The nanobody covers a largely helical surface of a phage tail assembly protein from Eubacterium, where methionines and valines lie among charged side chains and adjoining loops.

Target sequence: MSKIIDITNKLAFEDNPRLKIKDTELEIDATAENMLKVMGLVSDRPTAKDVEELCKIIFTDDSKEKLSKMKLSFSDYQKVVMAAVELASGNDDADKNSGE

Starting nanobody: QVQLVETGGGLVQPGGSLRLSCTASGFDFGSYAMRWVRQAPGKGLEWLSGITAFLDKTTYADSVKGRFTISRDNAKNTLYLQMNSLQPDDTAVYFCAAESILQSMRRSGLRSFQYWGQGTQVTVSS

The predicted pose of the binder on its target:
Amino acid sequence: MSKIIDITNKLAFEDNPRLKIKDTELEIDATAENMLKVMGLVSDRPTAKDVEELCKIIFTDDSKEKLSKMKLSFSDYQKVVMAAVELASGNDDADKNSGE
Amino acid sequence: QVQLVETGGGLVQPGGSLRLSCTASGFDFGSYAMRWVRQAPGKGLEWLSGITAFLDKTTYADSVKGRFTISRDNAKNTLYLQMNSLQPDDTAVYFCAAESILQSMRRSGLRSFQYWGQGTQVTVSS
Repeated sequence: MSKIIDITNKLAFEDNPRLKIKDTELEIDATAENMLKVMGLVSDRPTAKDVEELCKIIFTDDSKEKLSKMKLSFSDYQKVVMAAVELASGNDDADKNSGE
Repeated sequence: QVQLVETGGGLVQPGGSLRLSCTASGFDFGSYAMRWVRQAPGKGLEWLSGITAFLDKTTYADSVKGRFTISRDNAKNTLYLQMNSLQPDDTAVYFCAAESILQSMRRSGLRSFQYWGQGTQVTVSS
């Protein structure tokens, strides 16, 4: 006889984060599966290929389409991707102004 | 070649203030998260504060929260630590450290910092 334990009320079920660039919002697909893939990209110096792979993982398909249409310079594109990775990694403890 | 150089340490009386600087060269400073760490005499490394690469989010250890302020100036490739209300147990060698955003995600803690400075001595004594 298997045991069933319901942990639903221990989970937050937070919405995906979003980045805003002018009038465009980019949704970050911050699932555990995607974040584990992001963490697996190890480099002291991320290459252009690494940045492209991060973009494929971190954004929803709709947001990748929006980003492509913005036709950003590579420098700005890299900044957007890295901002998304930073936002998805979140450090809520440091920014919450919660008790110690 | 990569360098992080801390300056601004010295001798200060209890209750005093110091501002530390960490000047970076040889890497793209604005793409790195920056940290302050100290080592008191006879003790291990203690993480103090961090500031993220792109969003400039700041974090502080409880031992220094409210007394220390981290900031950065990417145009000058410089990281700062304003230290107020210094006490004798703040006596330590203070280091700045850098890590890429991807390195910071791999593990919490001090072992994964990619670049380190040589340190600057801060002594709080009467």

Numbering is sequential along each chain, and residues belong to the nanobody unless marked as the target's. Initially, T52, F54 and L55 of CDR2 surround target E86, while I101 and M105 of CDR3 cover a patch including target M39 and V85. All structures and effects on binding come from computation, not measurement. Each variant is compared with the parent sequence, the best design so far, and only improvements are carried forward.

Combining K57D in CDR2 with S100A in CDR3 leaves predicted binding about the same. Neither position holds a steady target contact before or after, although the pose shifts and R35 gains a salt bridge to target D93.

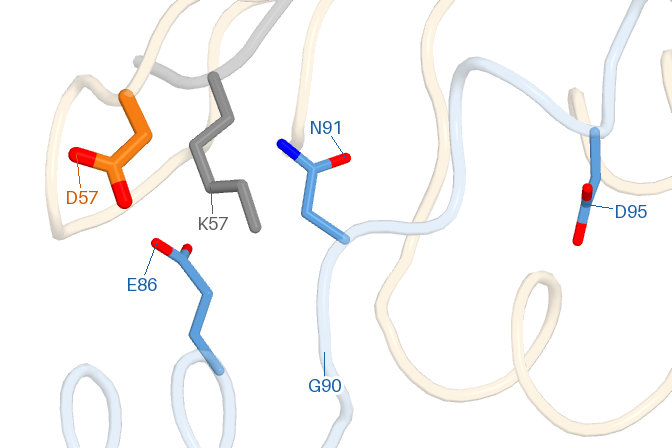
K57D is shown with target E86, G90, N91 and D95 (old side chain gray, new orange, target blue). In every panel, a dashed line is a polar contact in that particular model; the text counts only contacts that most of the models share.

Q114K in CDR3 has a neutral predicted effect. The glutamine only grazes target D44, whereas lysine forms a salt bridge with it. The cost of shedding water may offset this charge pairing.

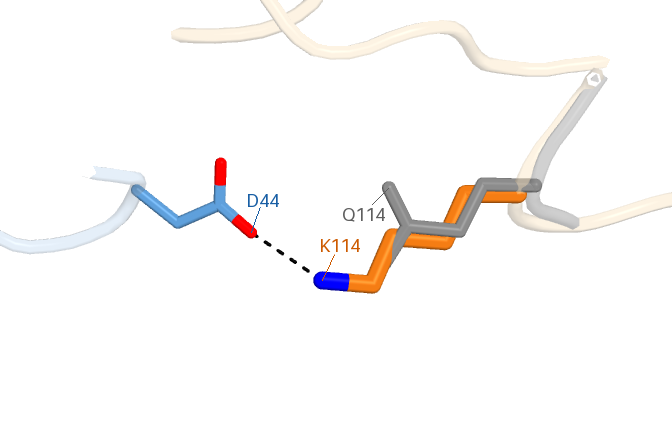
Q114K beside target D44, with the old binder laid onto the new pose.

The CDR3 pair I101L and R106L gives a predicted gain and enters the parent sequence. L101 keeps the packing on target V85 and E86 and also reaches target V42. Position 106 still only brushes target M39, but leucine may suit this nonpolar patch better than arginine. The comparison does not separate the substitutions.

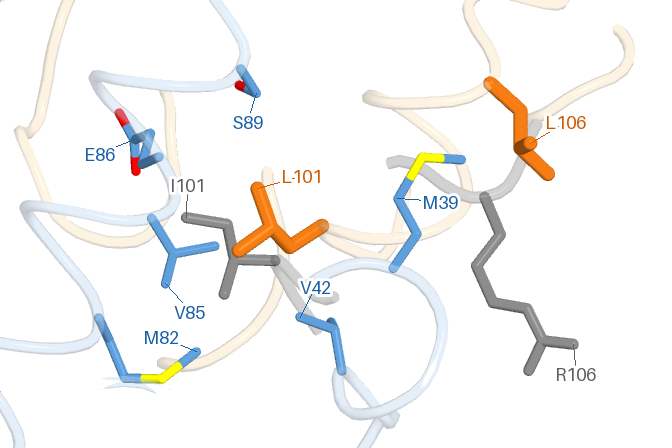
I101L and R106L with target M39, V42, V85 and E86.

With G50H in CDR2 and L101I, computed binding goes down. In the parent sequence, G50 has no steady contact and L101 lies against target V42, V85 and E86. The variant cannot be placed reliably on the target, so contacts cannot explain the loss.

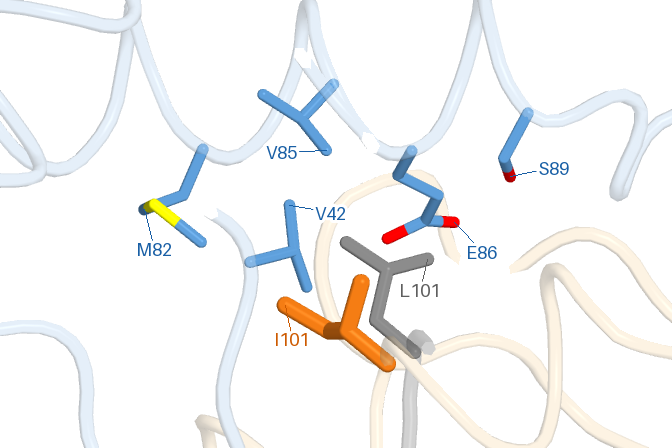
L101I with target V42, M82, V85, E86 and S89.

The variant carrying D28P in CDR1 and F54Y is a better predicted binder and becomes the parent sequence. D28 has no steady partner, whereas proline rests against target D44 and R45, and S31 gains a hydrogen bond to the target D44 backbone. Y54 keeps the phenylalanine's contacts with target M82, A83 and E86. Removing a negative charge near target D44 plausibly helps, though neither substitution is tested alone.

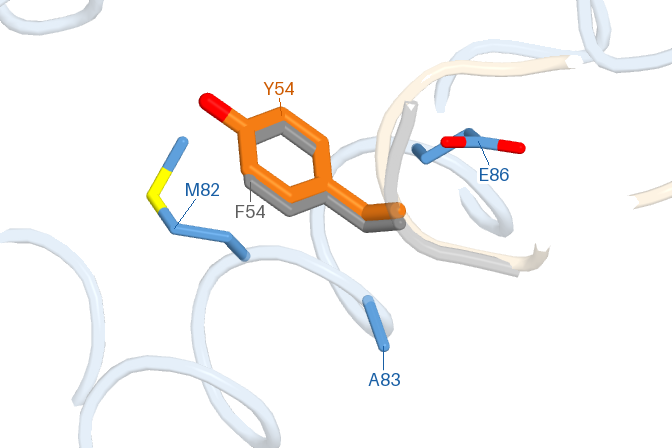
F54Y with target M82, A83 and E86.

For T52S, the predicted effect is positive, and serine is retained. It gives up threonine's packing on target E86, keeps the hydrogen bond and adds another to target D92. Elsewhere, E99 forms a salt bridge with target K96, and L102 meets target M39. Losing a methyl group may let the loops settle more closely.

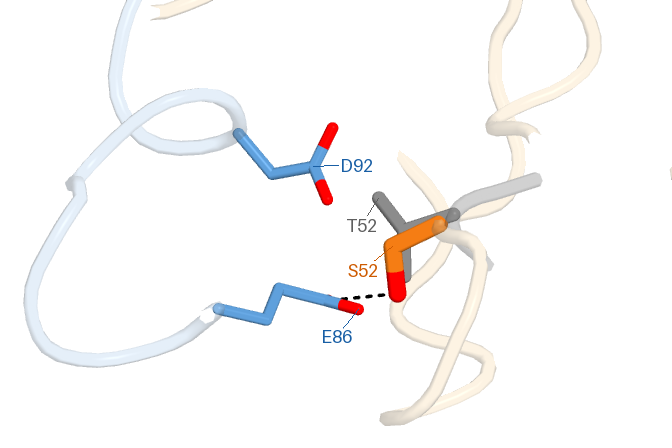
T52S with target E86 and D92.

Y32G in CDR1 causes a large predicted loss. Tyrosine both lies against target D44 and hydrogen-bonds to it, while glycine does neither, and neighbouring S31 also loses its packing there. The ring and its hydroxyl appear to secure CDR1 to this target loop.

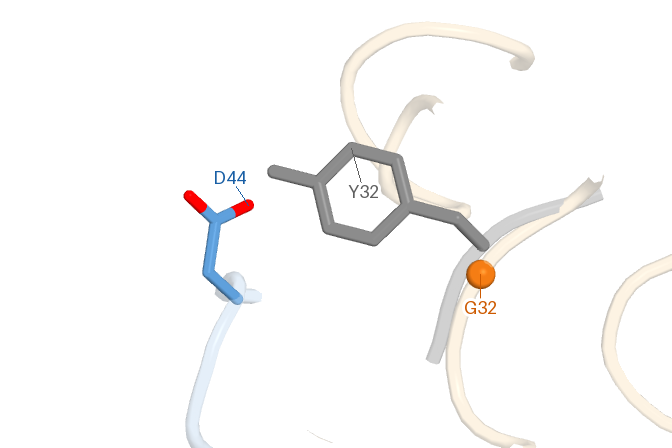
Y32G with target D44.

Together, L55H and the CDR3 substitution S108D make a poorer predicted binder. Histidine preserves leucine's contacts with target A83, E86 and L87, but D108 loses the serine's hydrogen bond to the backbone of target G99. Greater polarity at 55 or an added negative charge near the target's acidic tail could be responsible.

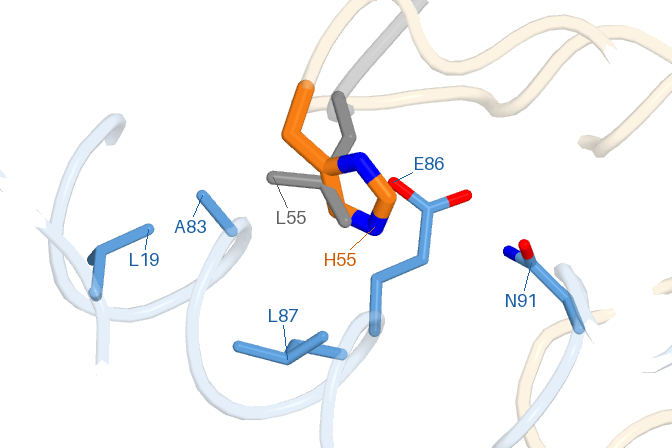
L55H with target L19, A83, E86, L87 and N91.

Computed binding is essentially unchanged by F113L in CDR3. The phenylalanine leans on target K96 and leucine has no steady contact, which suggests that this packing is dispensable.

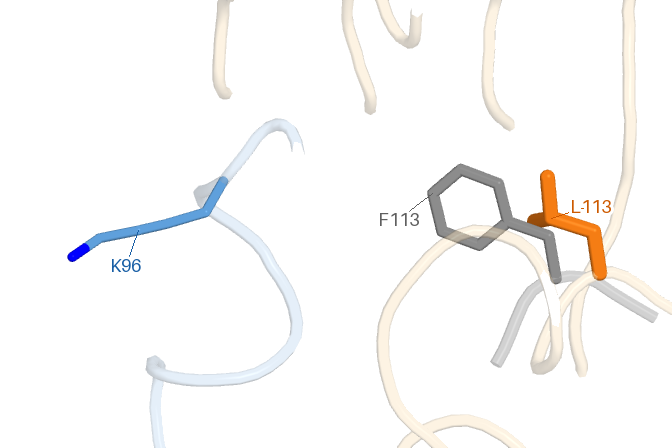
F113L with target K96.

Pairing F27Q in CDR1 with S52F produces a predicted loss. Position 27 stays at the fringe of target R45, while F52 trades hydrogen bonds to target E86 and D92 for packing on the glutamate. The pose shifts and E99 loses its salt bridge to target K96, possibly because the ring is too bulky.

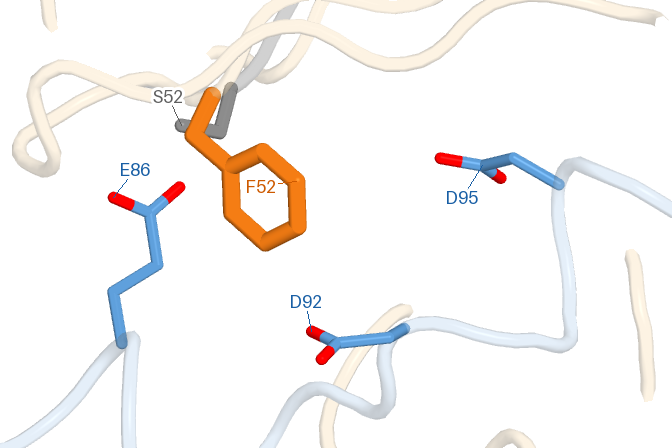
S52F with target E86, D92 and D95.

With L101I alone, computed binding goes up, and isoleucine returns to the parent sequence. Both isomers contact target V42, V85 and E86, so the difference may lie in shape. W47 and T59 gain contacts with target D93, and the G109 backbone bonds to target K96, while S52 loses its hydrogen bond to target E86. Although the backgrounds differ, this result points to R106L for the earlier paired gain and G50H for the paired loss.

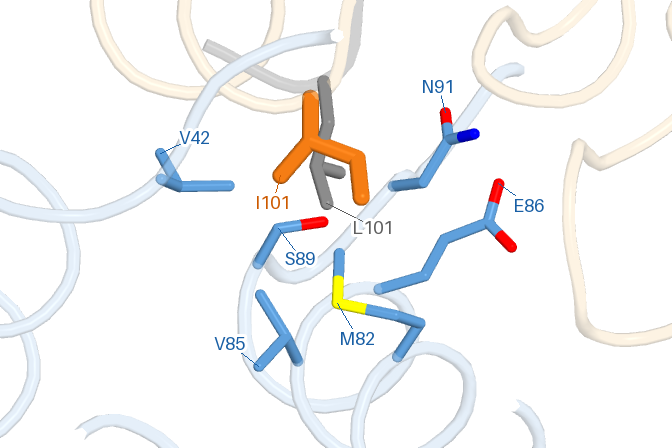
L101I with target V42, V85, E86, S89 and N91.

The predicted effect of Y54F with M105T is strongly negative. Position 54 keeps its contacts without the hydroxyl. T105 still touches target M39 but exchanges methionine's packing on target S89 for a hydrogen bond to target N91, and R35, W47 and T59 lose contacts with target D93. A short polar side chain may fill the site poorly, though Y54F could contribute.

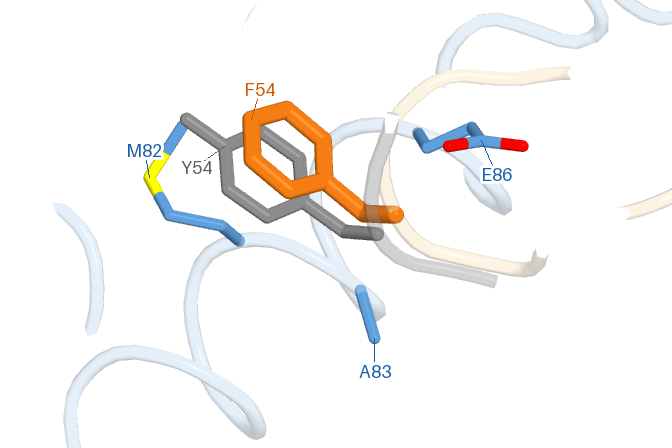
Y54F with target M82, A83 and E86.

L55M yields a comparable predicted binder and is not kept. Methionine reproduces the packing on target A83, E86 and L87 and the backbone hydrogen bond to target E86, consistent with its similar size and nonpolar character.

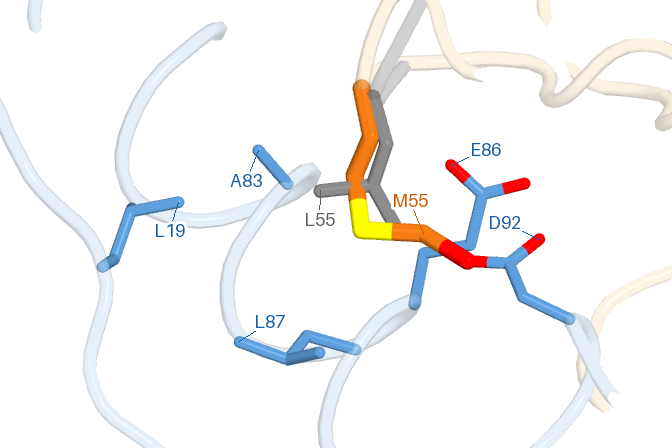
L55M with target L19, A83, E86, L87 and D92.

Computed binding falls when L106F accompanies F113Y. The new side chains keep their respective partners, target M39 and K96, so the direct contacts offer no explanation. Added bulk may disturb other positions, since I101 loses its packing on target V42, as does T59 on target D93.

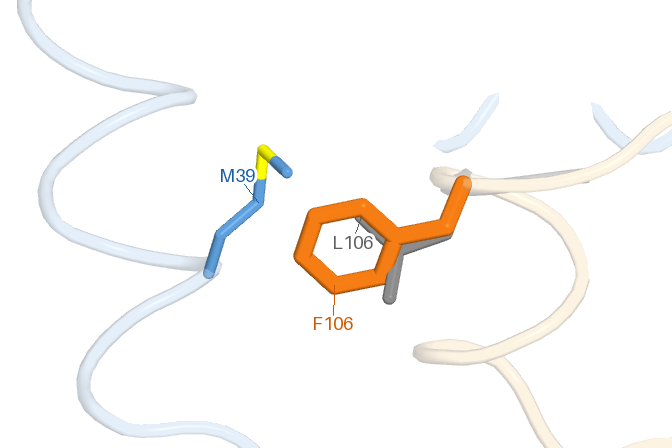
L106F with target M39.

G50I makes a much poorer predicted binder. Glycine scarcely meets target D93, whereas isoleucine presses on target K96. The pose shifts, R35 loses its salt bridge to target D93, and framework W47 loses its packing on target D93 and K96. Glycine probably leaves room that this target segment needs, which would also fit the G50H variant.

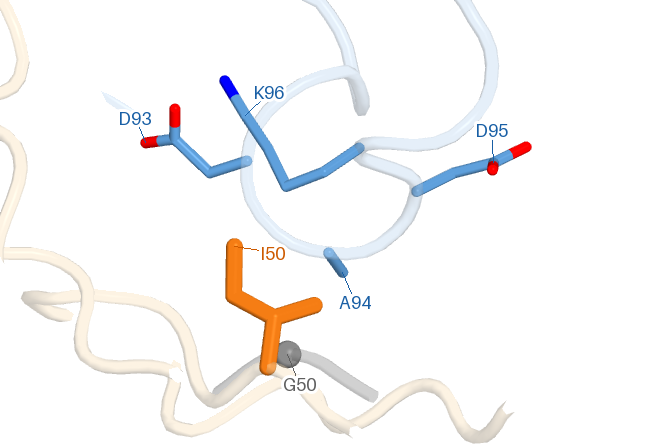
G50I with target D93, A94, D95 and K96.

G26K in CDR1 plus L102Y in CDR3 brings a large predicted loss. Position 26 goes from a glancing contact with target R45 to a backbone hydrogen bond, but P28 and S31 lose contacts with target D44. L102 spans target M39 and V42, while tyrosine keeps only the valine, perhaps because its ring fits less well. Either substitution could be responsible.

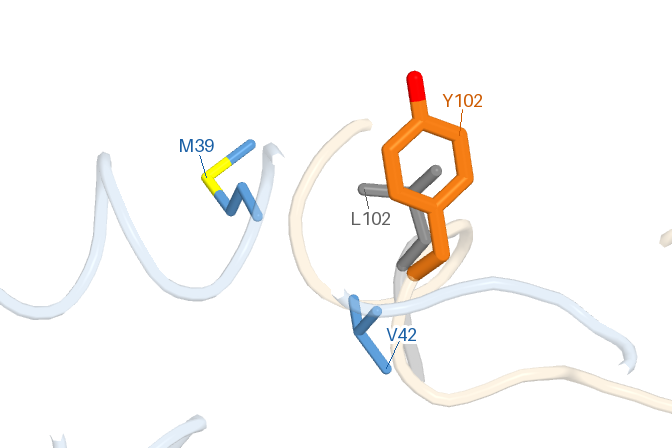
L102Y with target M39 and V42.

When Y32D is combined with S112D in CDR3, computed binding drops sharply. D32 forms a salt bridge with target R45 but gives up the tyrosine's hold on target D44, from which P28 and S31 also separate as the pose shifts. D112 loses the serine's hydrogen bond to target K96. Both new carboxylates may be unwelcome on this largely acidic surface.

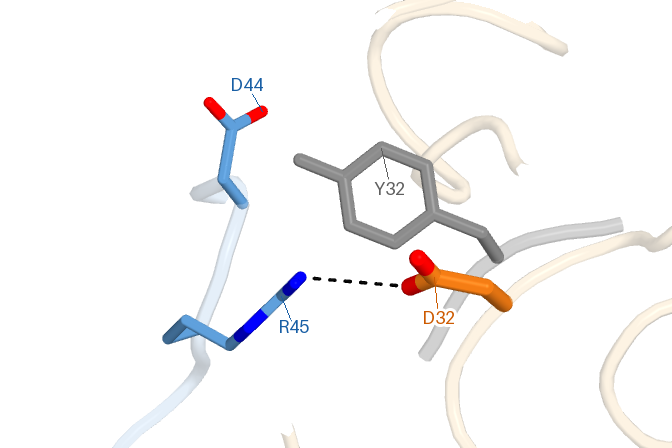
Y32D with target D44 and R45.

S52T together with M105L has a strongly negative predicted effect. Where serine only skims target E86, threonine hydrogen-bonds to it and lies against target E86 and D92. L105 keeps target M39 and S89 and adds target V42. However, W47 loses contacts with target D93 and N97, and L102 leaves target M39. The branched replacements may displace their neighbours, in line with the earlier preference for S52, but their separate effects here are unknown.

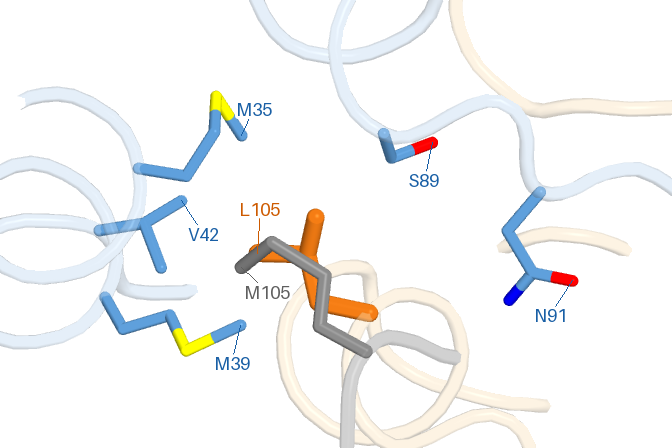
M105L with target M35, M39, V42, S89 and N91.

The best design overall carries D28P, T52S, F54Y and R106L, with isoleucine at 101 as at the start. It is a far better predicted binder than the starting nanobody, and its interface is modelled with confidence.

Final nanobody: QVQLVETGGGLVQPGGSLRLSCTASGFPFGSYAMRWVRQAPGKGLEWLSGISAYLDKTTYADSVKGRFTISRDNAKNTLYLQMNSLQPDDTAVYFCAAESILQSMLRSGLRSFQYWGQGTQVTVSS

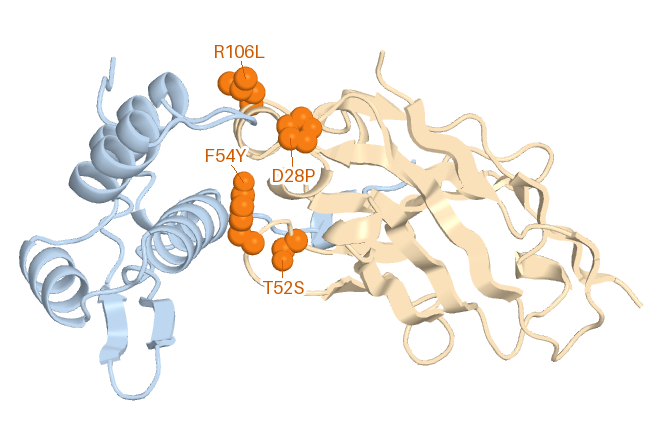
The final complex, with the target pale blue, the binder pale orange and side chains that differ from the start as orange spheres.

The predictions favor nonpolar, nonaromatic CDR3 side chains over target M39, V42 and V85: isoleucine at 101 and, on the evidence of paired substitutions, L102, M105 and L106. Around target E86, they favor backbone hydrogen bonds from positions 53 to 55, with a small serine at 52, an aromatic ring at 54 (tyrosine in the best design) and leucine or methionine at 55. Target D44 is best served by Y32, accompanied by P28 and S31. The target segment from D93 to N97 is held by residues including R35, W47, T59 and E99, with glycine at 50 apparently making space.

The predictions disfavor bulk at 50 or 52 and removal of the tyrosine at 32. Less certainly, they also disfavor aromatic rings at 102 or 106 and aspartate at 108 or 112. An extra salt bridge or hydrogen bond does not by itself ensure better computed binding, so each substitution is best judged by what happens across the whole interface.